Tuning a minibinder against a cupin domain

The surface covered by this binder has three parts: a short helical stretch with the loop that follows it, a strand leading out of that loop, and a neighboring patch formed by strands from later in the chain. It mixes hydrophobic side chains with charges of both signs. The target is a cupin type-1 domain-containing protein from an Acidobacteriota bacterium, and the binder is an 86-residue minibinder. All structures and binding outcomes described here are computed, not measured.

Target sequence: MITAIVLSIPSLAQDVAKVVYVSAKQMDIDLHKLALNNIGESEINLIERTPEHTAILLRRTLPGKAEVHEHQADVWYVIDGGCDFVTGGSVIHGAPSGPGEIRGASIAGGDEHHIAKGDFIRVPAGVPHWVKKIEGKEIVYIVVKYAEK

Starting binder sequence: MEVIEFDAREDEGNVRRFLKEARRVAKNAHVVDLILRLEKEGGRLIQVYTLWYLDPEGEPRAVVVRIPESGDPEDIKEINDFFRSV

Modelled complex:
Amino acid sequence: MITAIVLSIPSLAQDVAKVVYVSAKQMDIDLHKLALNNIGESEINLIERTPEHTAILLRRTLPGKAEVHEHQADVWYVIDGGCDFVTGGSVIHGAPSGPGEIRGASIAGGDEHHIAKGDFIRVPAGVPHWVKKIEGKEIVYIVVKYAEK
Amino acid sequence: MEVIEFDAREDEGNVRRFLKEARRVAKNAHVVDLILRLEKEGGRLIQVYTLWYLDPEGEPRAVVVRIPESGDPEDIKEINDFFRSV
């Protein structure tokens, strides 16, 4: 009988690429919890945050700050409500708020979009965006963020 | 970058320590942003309050508190009241 010497090859770890499913009912429960904290912006991750991507359920009841994500693109899908949403232009009184993150008071110039339930918008990495005015009581949306450039 | 973190899961008194530090920051520094995130850790929701500010040299810093979903409602109310006042 021939005994083969097998070098221990690192087995491909069974990388657990897990499917994430969040039912509409569960999202409603999470949105209710977000509404208990009335601070103008609240959010919960739908998928675990990694350097490559995340997905977030977001609720806003007040105008936001102008934001720039230097290394991430944003894809927005509006679940309910709406807002006046500005993209591009120049951030007024911008300041860093974390690695690769800028926040500011407003945007001068740029393109204004009226986004509402069912709408989709993609903001490339490095492009400013700003929730300038909430239509009605709130806007609820999913944002997928992913590394770009 | 310096982040000062408090974890109320380790010690409920950490909400008080967070509030003390956050109030000191709001009196003495330029507050950039106030954020609530609900994060999932091991299937449980954690309330994460972050105050972003600029130090005297203009560098971003943060004060953070993590609170279990079952955290004391009076603590949550006090944090929300503080955040609204800033």

At the start, the binder's second strand runs along the target's strand, forming a backbone hydrogen bond with target E43. Its third and fourth strands cover target P96 and S97, and its second helix rests against target N38 and I39. Each variant adds one binder mutation to the best design so far and is compared with that design.

The first variant is I35D, in the second strand, where the isoleucine only grazes target I39. It would seem that I35D leaves predicted affinity for the target lower. No reliable binding pose emerges. The target's nearby strand carries E41 and E43, so an added negative charge may be repelled. The starting design stays.

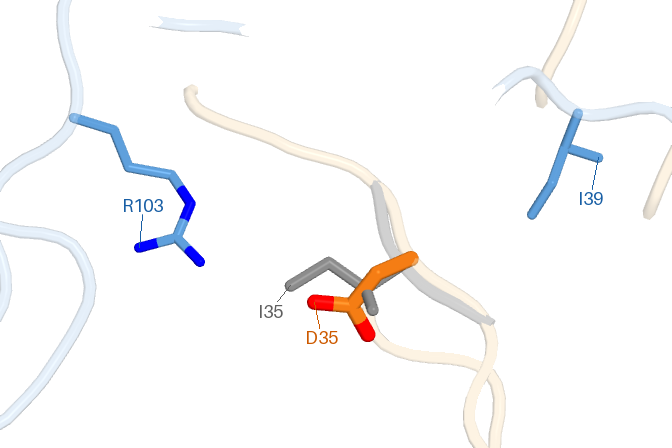
I35D laid onto the earlier pose near target I39 and R103, with the old side chain in gray, the new one in orange and target residues in blue. The close-ups each come from a single predicted structure, whose polar contacts are dashed; the text goes by what most predictions agree on, which may be fewer bonds.

L38I alters a leucine in the same strand that packs against target K33, L34 and I44 and shares a backbone hydrogen bond with E43. The predicted consequence is preserved binding. Isoleucine loses K33, keeps the other contacts and adds a backbone bond to target N45. Either hydrophobic shape appears to serve, and leucine is retained.

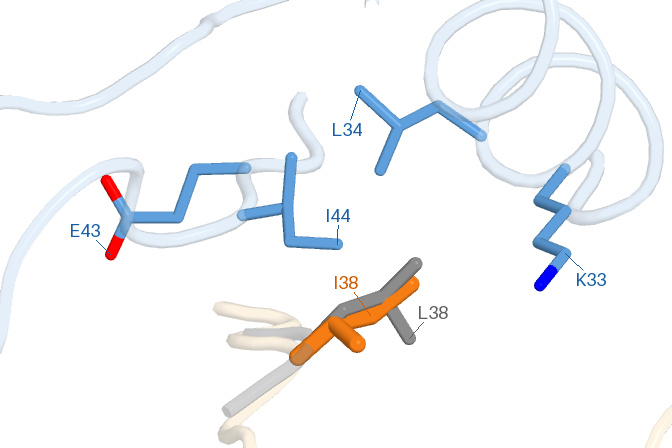
L38I beside target K33, L34, E43 and I44.

L36K replaces a leucine lying against target N37, I39 and S42. If L36K is applied to the binder, binding is expected to go down. The model finds no dependable pose, probably because a charged group is costly to bury where leucine covered target I39. The mutation is dropped.

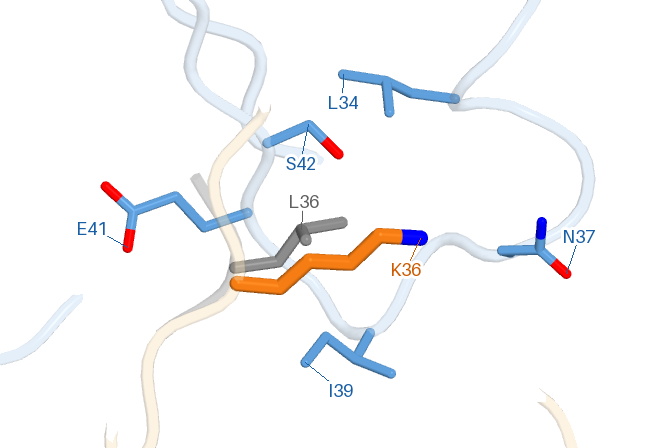
L36K among target L34, N37, I39, E41 and S42.

W52I changes a third-strand tryptophan that rests on target S97. The mutation appears to leave predicted affinity much higher. Isoleucine rests on the same serine, so the contacts do not explain the gain. A smaller side chain that favors strands may let the surfaces settle together more easily. W52I is carried forward.

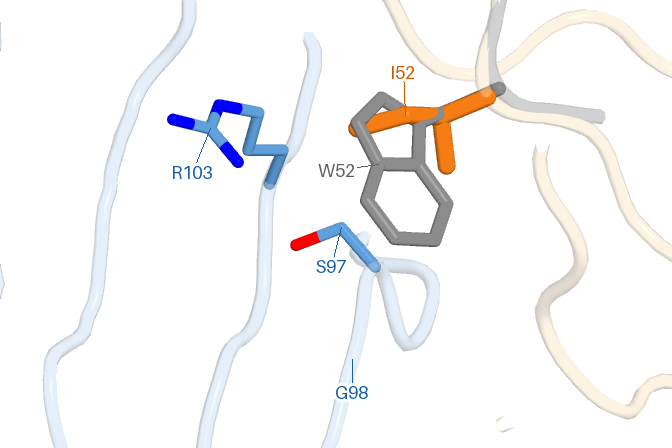
W52I beside target S97, G98 and R103.

D33G removes a second-strand aspartate that packs against target R103 and forms a salt bridge with it, while also lying near the like charge of target E41. The computed consequence is greatly weakened binding. No reliable pose remains. Glycine gives up the charge pair and makes a strand more flexible, and either could account for the loss. Aspartate stays.

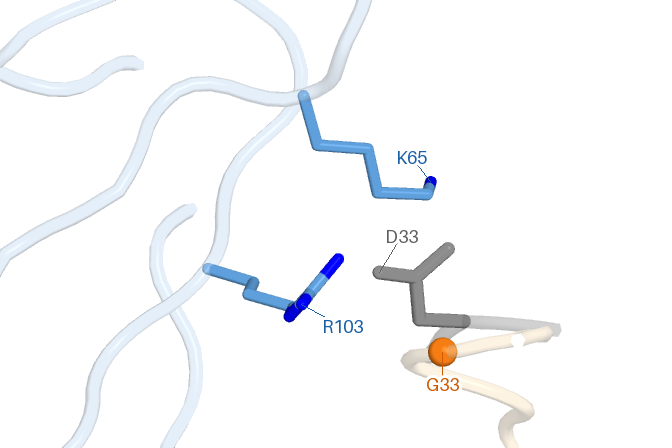
D33G near target K65 and R103.

E39A shortens a second-strand glutamate that just brushes target N45. With E39A applied, predicted binding stays about flat. Alanine makes no lasting contact with the target, which suggests that the glutamate contributes little there. The mutation is not kept.

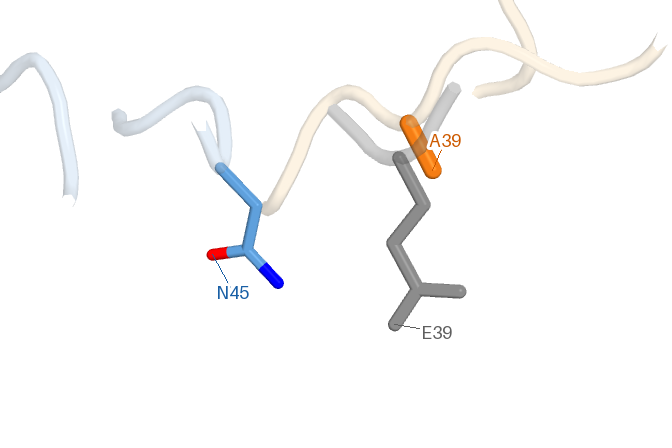
E39A next to target N45.

H30S affects a loop histidine in marginal contact with target A95. It would seem that H30S leaves modelled affinity roughly where it was. Serine has no persistent partner on the target, so this position probably lies outside the working interface. The best design so far is unchanged.

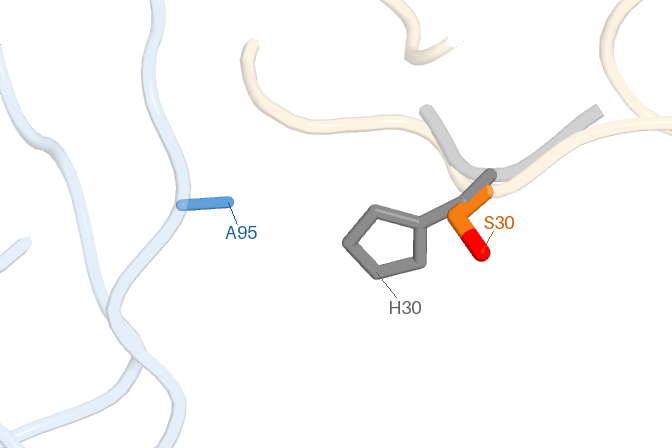
H30S next to target A95.

E69D shortens a loop glutamate that both packs against target K33 and forms a salt bridge with it. The expected consequence is preserved binding. Aspartate loses the packing but holds the salt bridge, suggesting that reaching the lysine matters more than lying along it. Glutamate is retained.

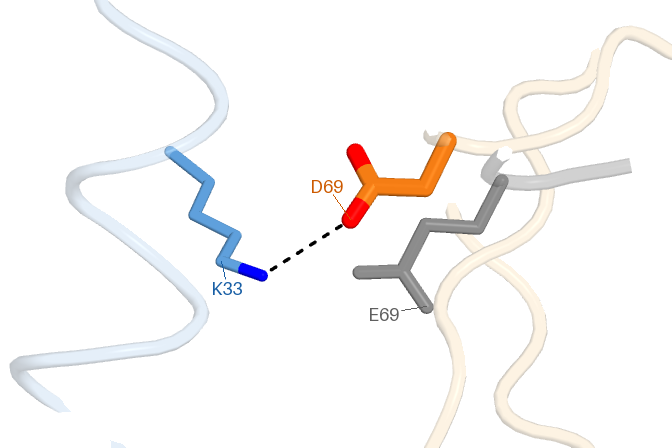
E69D facing target K33.

Q47F replaces a third-strand glutamine that lightly touches target N37. If Q47F is applied, binding is predicted to go up. The ring packs against target L34 and N37. Elsewhere, binder V32, I35 and L36 gain packing on target R103, E43 and L34 respectively, while binder M1 loses target P99. The phenylalanine likely fills space beside the target's helix and helps seat the second strand. Q47F joins W52I in the best design so far.

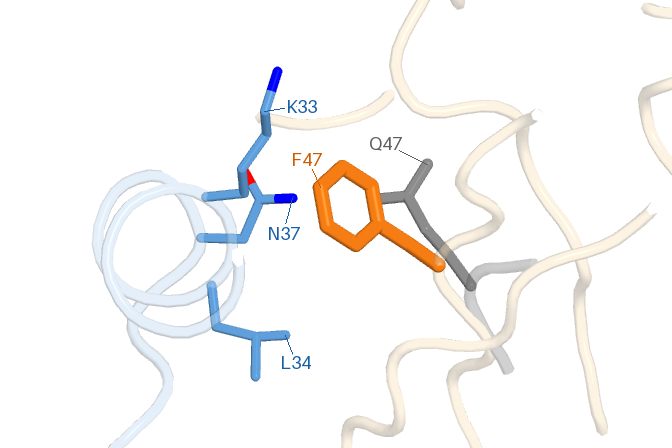
Q47F beside target K33, L34 and N37.

R84K alters an arginine in the second helix that hydrogen bonds to the backbone of target N38 and packs against I39. The mutation appears to leave predicted affinity lower. Lysine makes both contacts too, so they offer no explanation. Arginine's longer reach and flat guanidinium group may give the bond better geometry. Arginine stays.

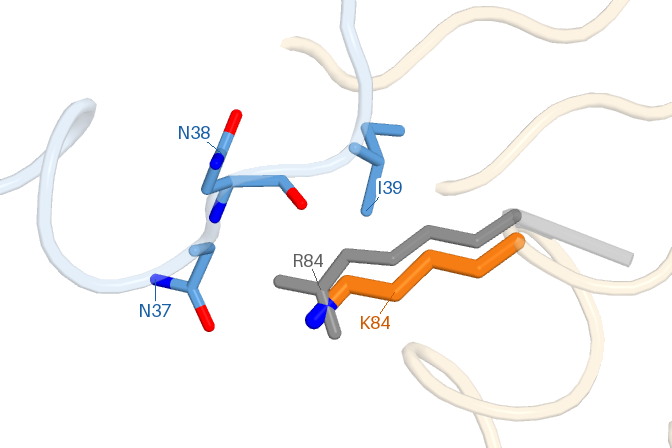
R84K beside target N37, N38 and I39.

I76L swaps an isoleucine in the same helix that skims target N37. The computed consequence is essentially preserved binding. Leucine touches N37 just as lightly, as is plausible for a conservative exchange at the margin of an interface. The mutation is not adopted.

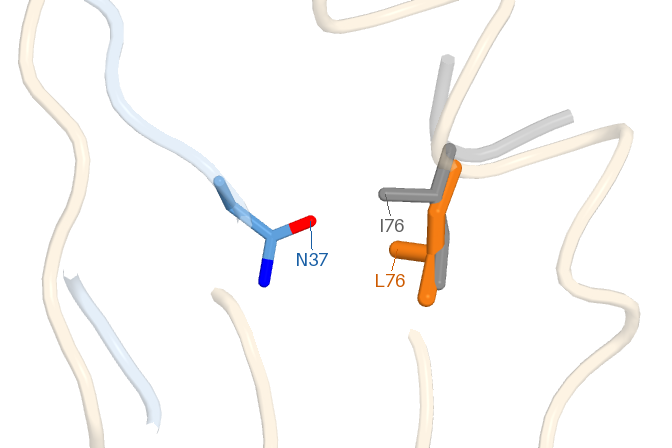
I76L near target N37.

F83Y adds a hydroxyl to a second-helix ring that packs against target I39. With F83Y applied, binding is expected to go down. Tyrosine still rests on I39, leaving the cause uncertain. Its hydroxyl may be crowded or lack a hydrogen-bond partner in these hydrophobic surroundings. Phenylalanine is kept.

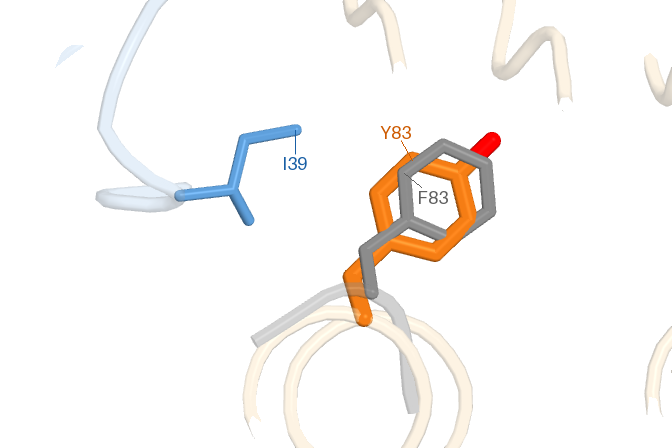
F83Y against target I39.

V32I enlarges a second-strand valine that sits against target S97 and R103. It would seem that V32I leaves predicted affinity lower. Isoleucine keeps R103 but loses S97. That a larger residue reaches fewer partners suggests a tight space, in which even one extra carbon disturbs the fit. Valine stays.

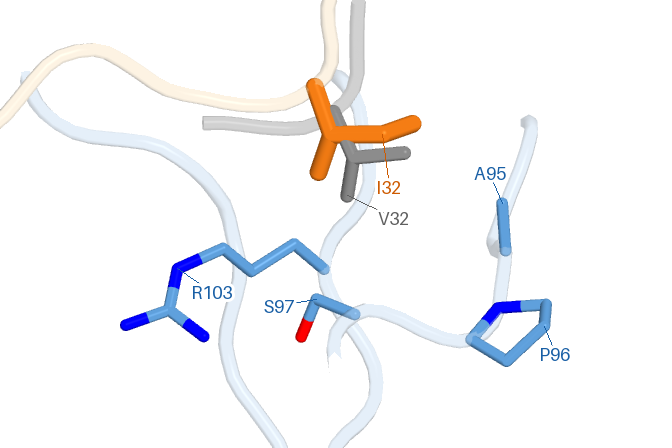
V32I among target A95, P96, S97 and R103.

R84A trims away the arginine that engages the backbone of target N38 and the side chain of I39. The predicted consequence is sharply weakened binding. Alanine holds no lasting target contact, and binder F83 also loses its packing on target I39. The arginine may therefore help hold this end of the helix against the target's loop. The mutation is discarded.

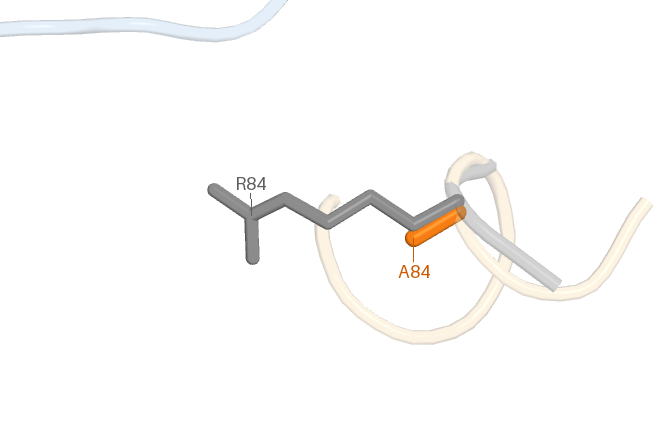
R84A, with the old binder laid onto the new pose and no target residue close enough to be drawn.

R84W puts a large aromatic ring in place of that same arginine, the partner of target N38 and I39. If R84W is applied, modelled binding goes down steeply. Tryptophan packs against target N38, I39 and L62 but lacks the hydrogen bond to the backbone. Broader packing apparently cannot replace arginine's polar contact, and arginine is retained.

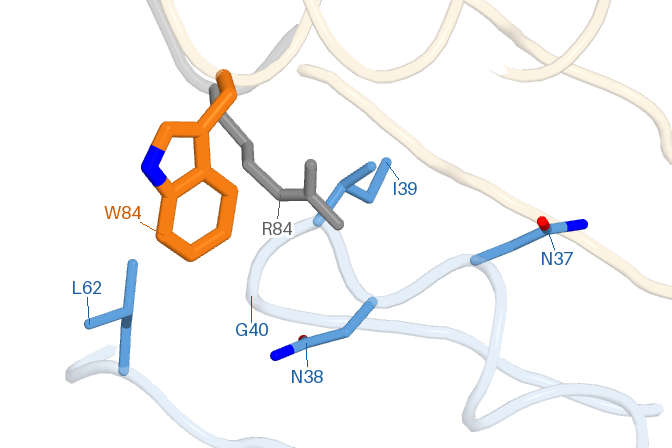
R84W among target N37, N38, I39, G40 and L62.

V32K introduces a long, charged side chain where valine meets target S97 and R103. The mutation appears to leave computed affinity lower. Lysine only grazes target K65, A95 and R103. Binder L36 gains a backbone hydrogen bond to target E41, but binder I52 and L54 lose their packing on target S97 and P96. As with isoleucine, size is a likely problem, perhaps compounded by the two positive target residues nearby. Valine stays again.

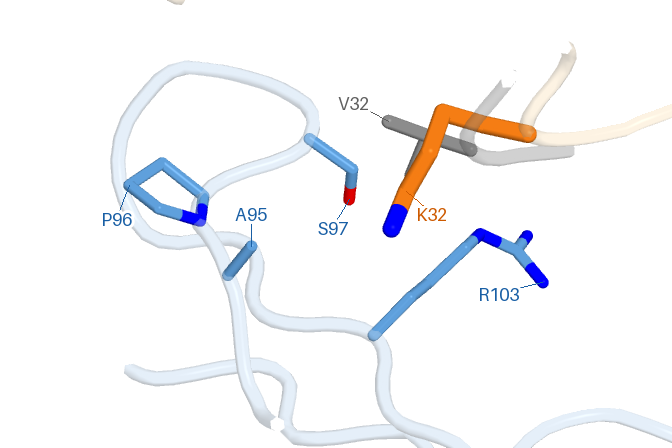
V32K among target A95, P96, S97 and R103.

R84H offers a short polar ring in place of the arginine on target N38 and I39. The expected consequence is greatly weakened binding. Histidine keeps the bond to the N38 backbone but loses I39. Binder D33 gains packing on target K65, while binder I35 and L36 lose target E43 and S42. Taken together, the substitutions at 84 suggest that both the hydrogen bond and the packing are needed, and that arginine supplies them best. R84H is dropped.

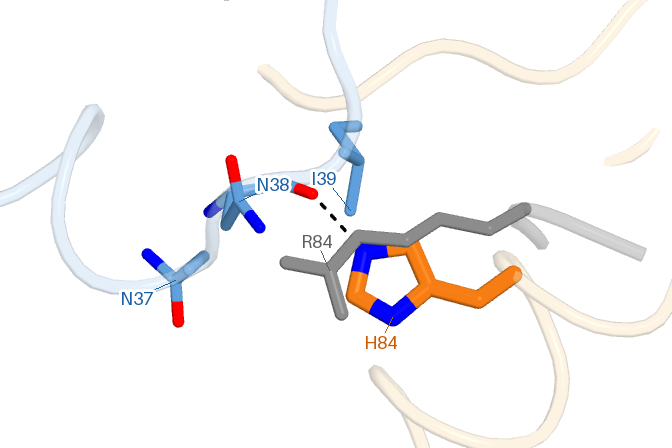
R84H beside target N37, N38 and I39.

I35K replaces the second-strand isoleucine, which now packs against target E43. If I35K is applied, binding is predicted to go up. The lysine's only notable neighbor is the like charge of target R103, so direct contacts do not explain the gain. Since aspartate here lowers predicted binding, a longer-range attraction to target E41 and E43 is plausible, although no salt bridge appears. I35K is carried forward.

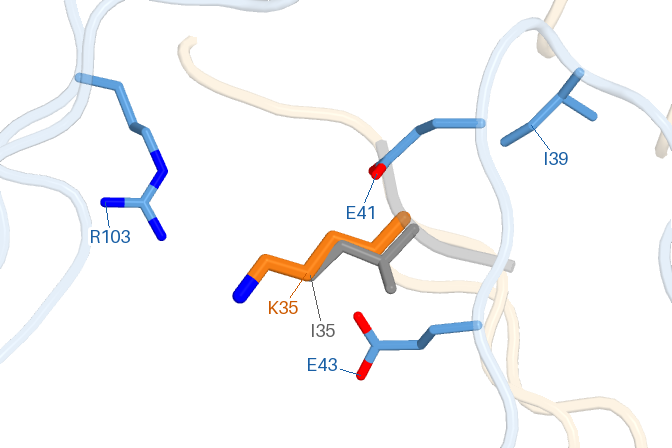
I35K near target I39, E41, E43 and R103.

The best design overall combines W52I, Q47F and I35K. Its predicted binding is far better than that of the starting design, and its interface is modelled with confidence.

Final binder sequence: MEVIEFDAREDEGNVRRFLKEARRVAKNAHVVDLKLRLEKEGGRLIFVYTLIYLDPEGEPRAVVVRIPESGDPEDIKEINDFFRSV

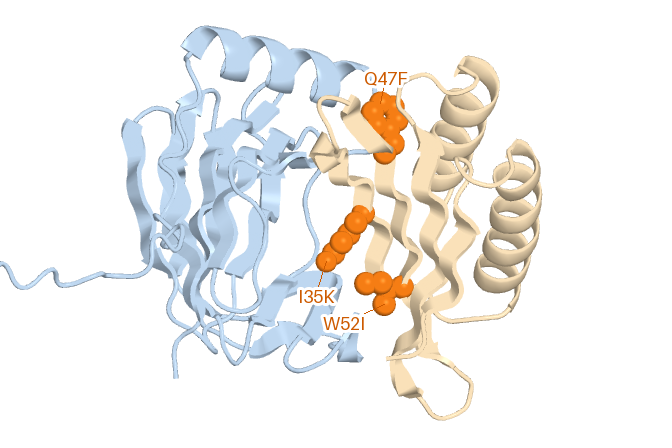
The final complex, with the target in pale blue, the binder in pale orange and the side chains that differ from the start as orange spheres.

For this target, the predictions favor a binder strand that pairs with the backbone at target E43 and presents hydrophobic side chains to the adjoining helix and loop. That means leucine at binder 36 over target I39, and leucine or isoleucine at 38 against target L34 and I44. Phenylalanine is favored at 47, beside target N37, and at 83, on target I39. Around target S97, compact residues do best: valine at binder 32 and isoleucine at 52.

The favored polar residues are aspartate at binder 33 for target R103, lysine at 35 near the target's acidic strand, and arginine at 84 for the backbone of target N38. Either acid at binder 69 pairs with target K33. The final model also pairs binder K40 with target D30, although no variant tests that bridge. Binder positions 30, 39 and 76 tolerate the changes tried.

The predictions disfavor an acid at binder 35, lysine at 36, glycine at 33, larger residues at 32, tryptophan at 52, tyrosine at 83, and every tested replacement for arginine at 84.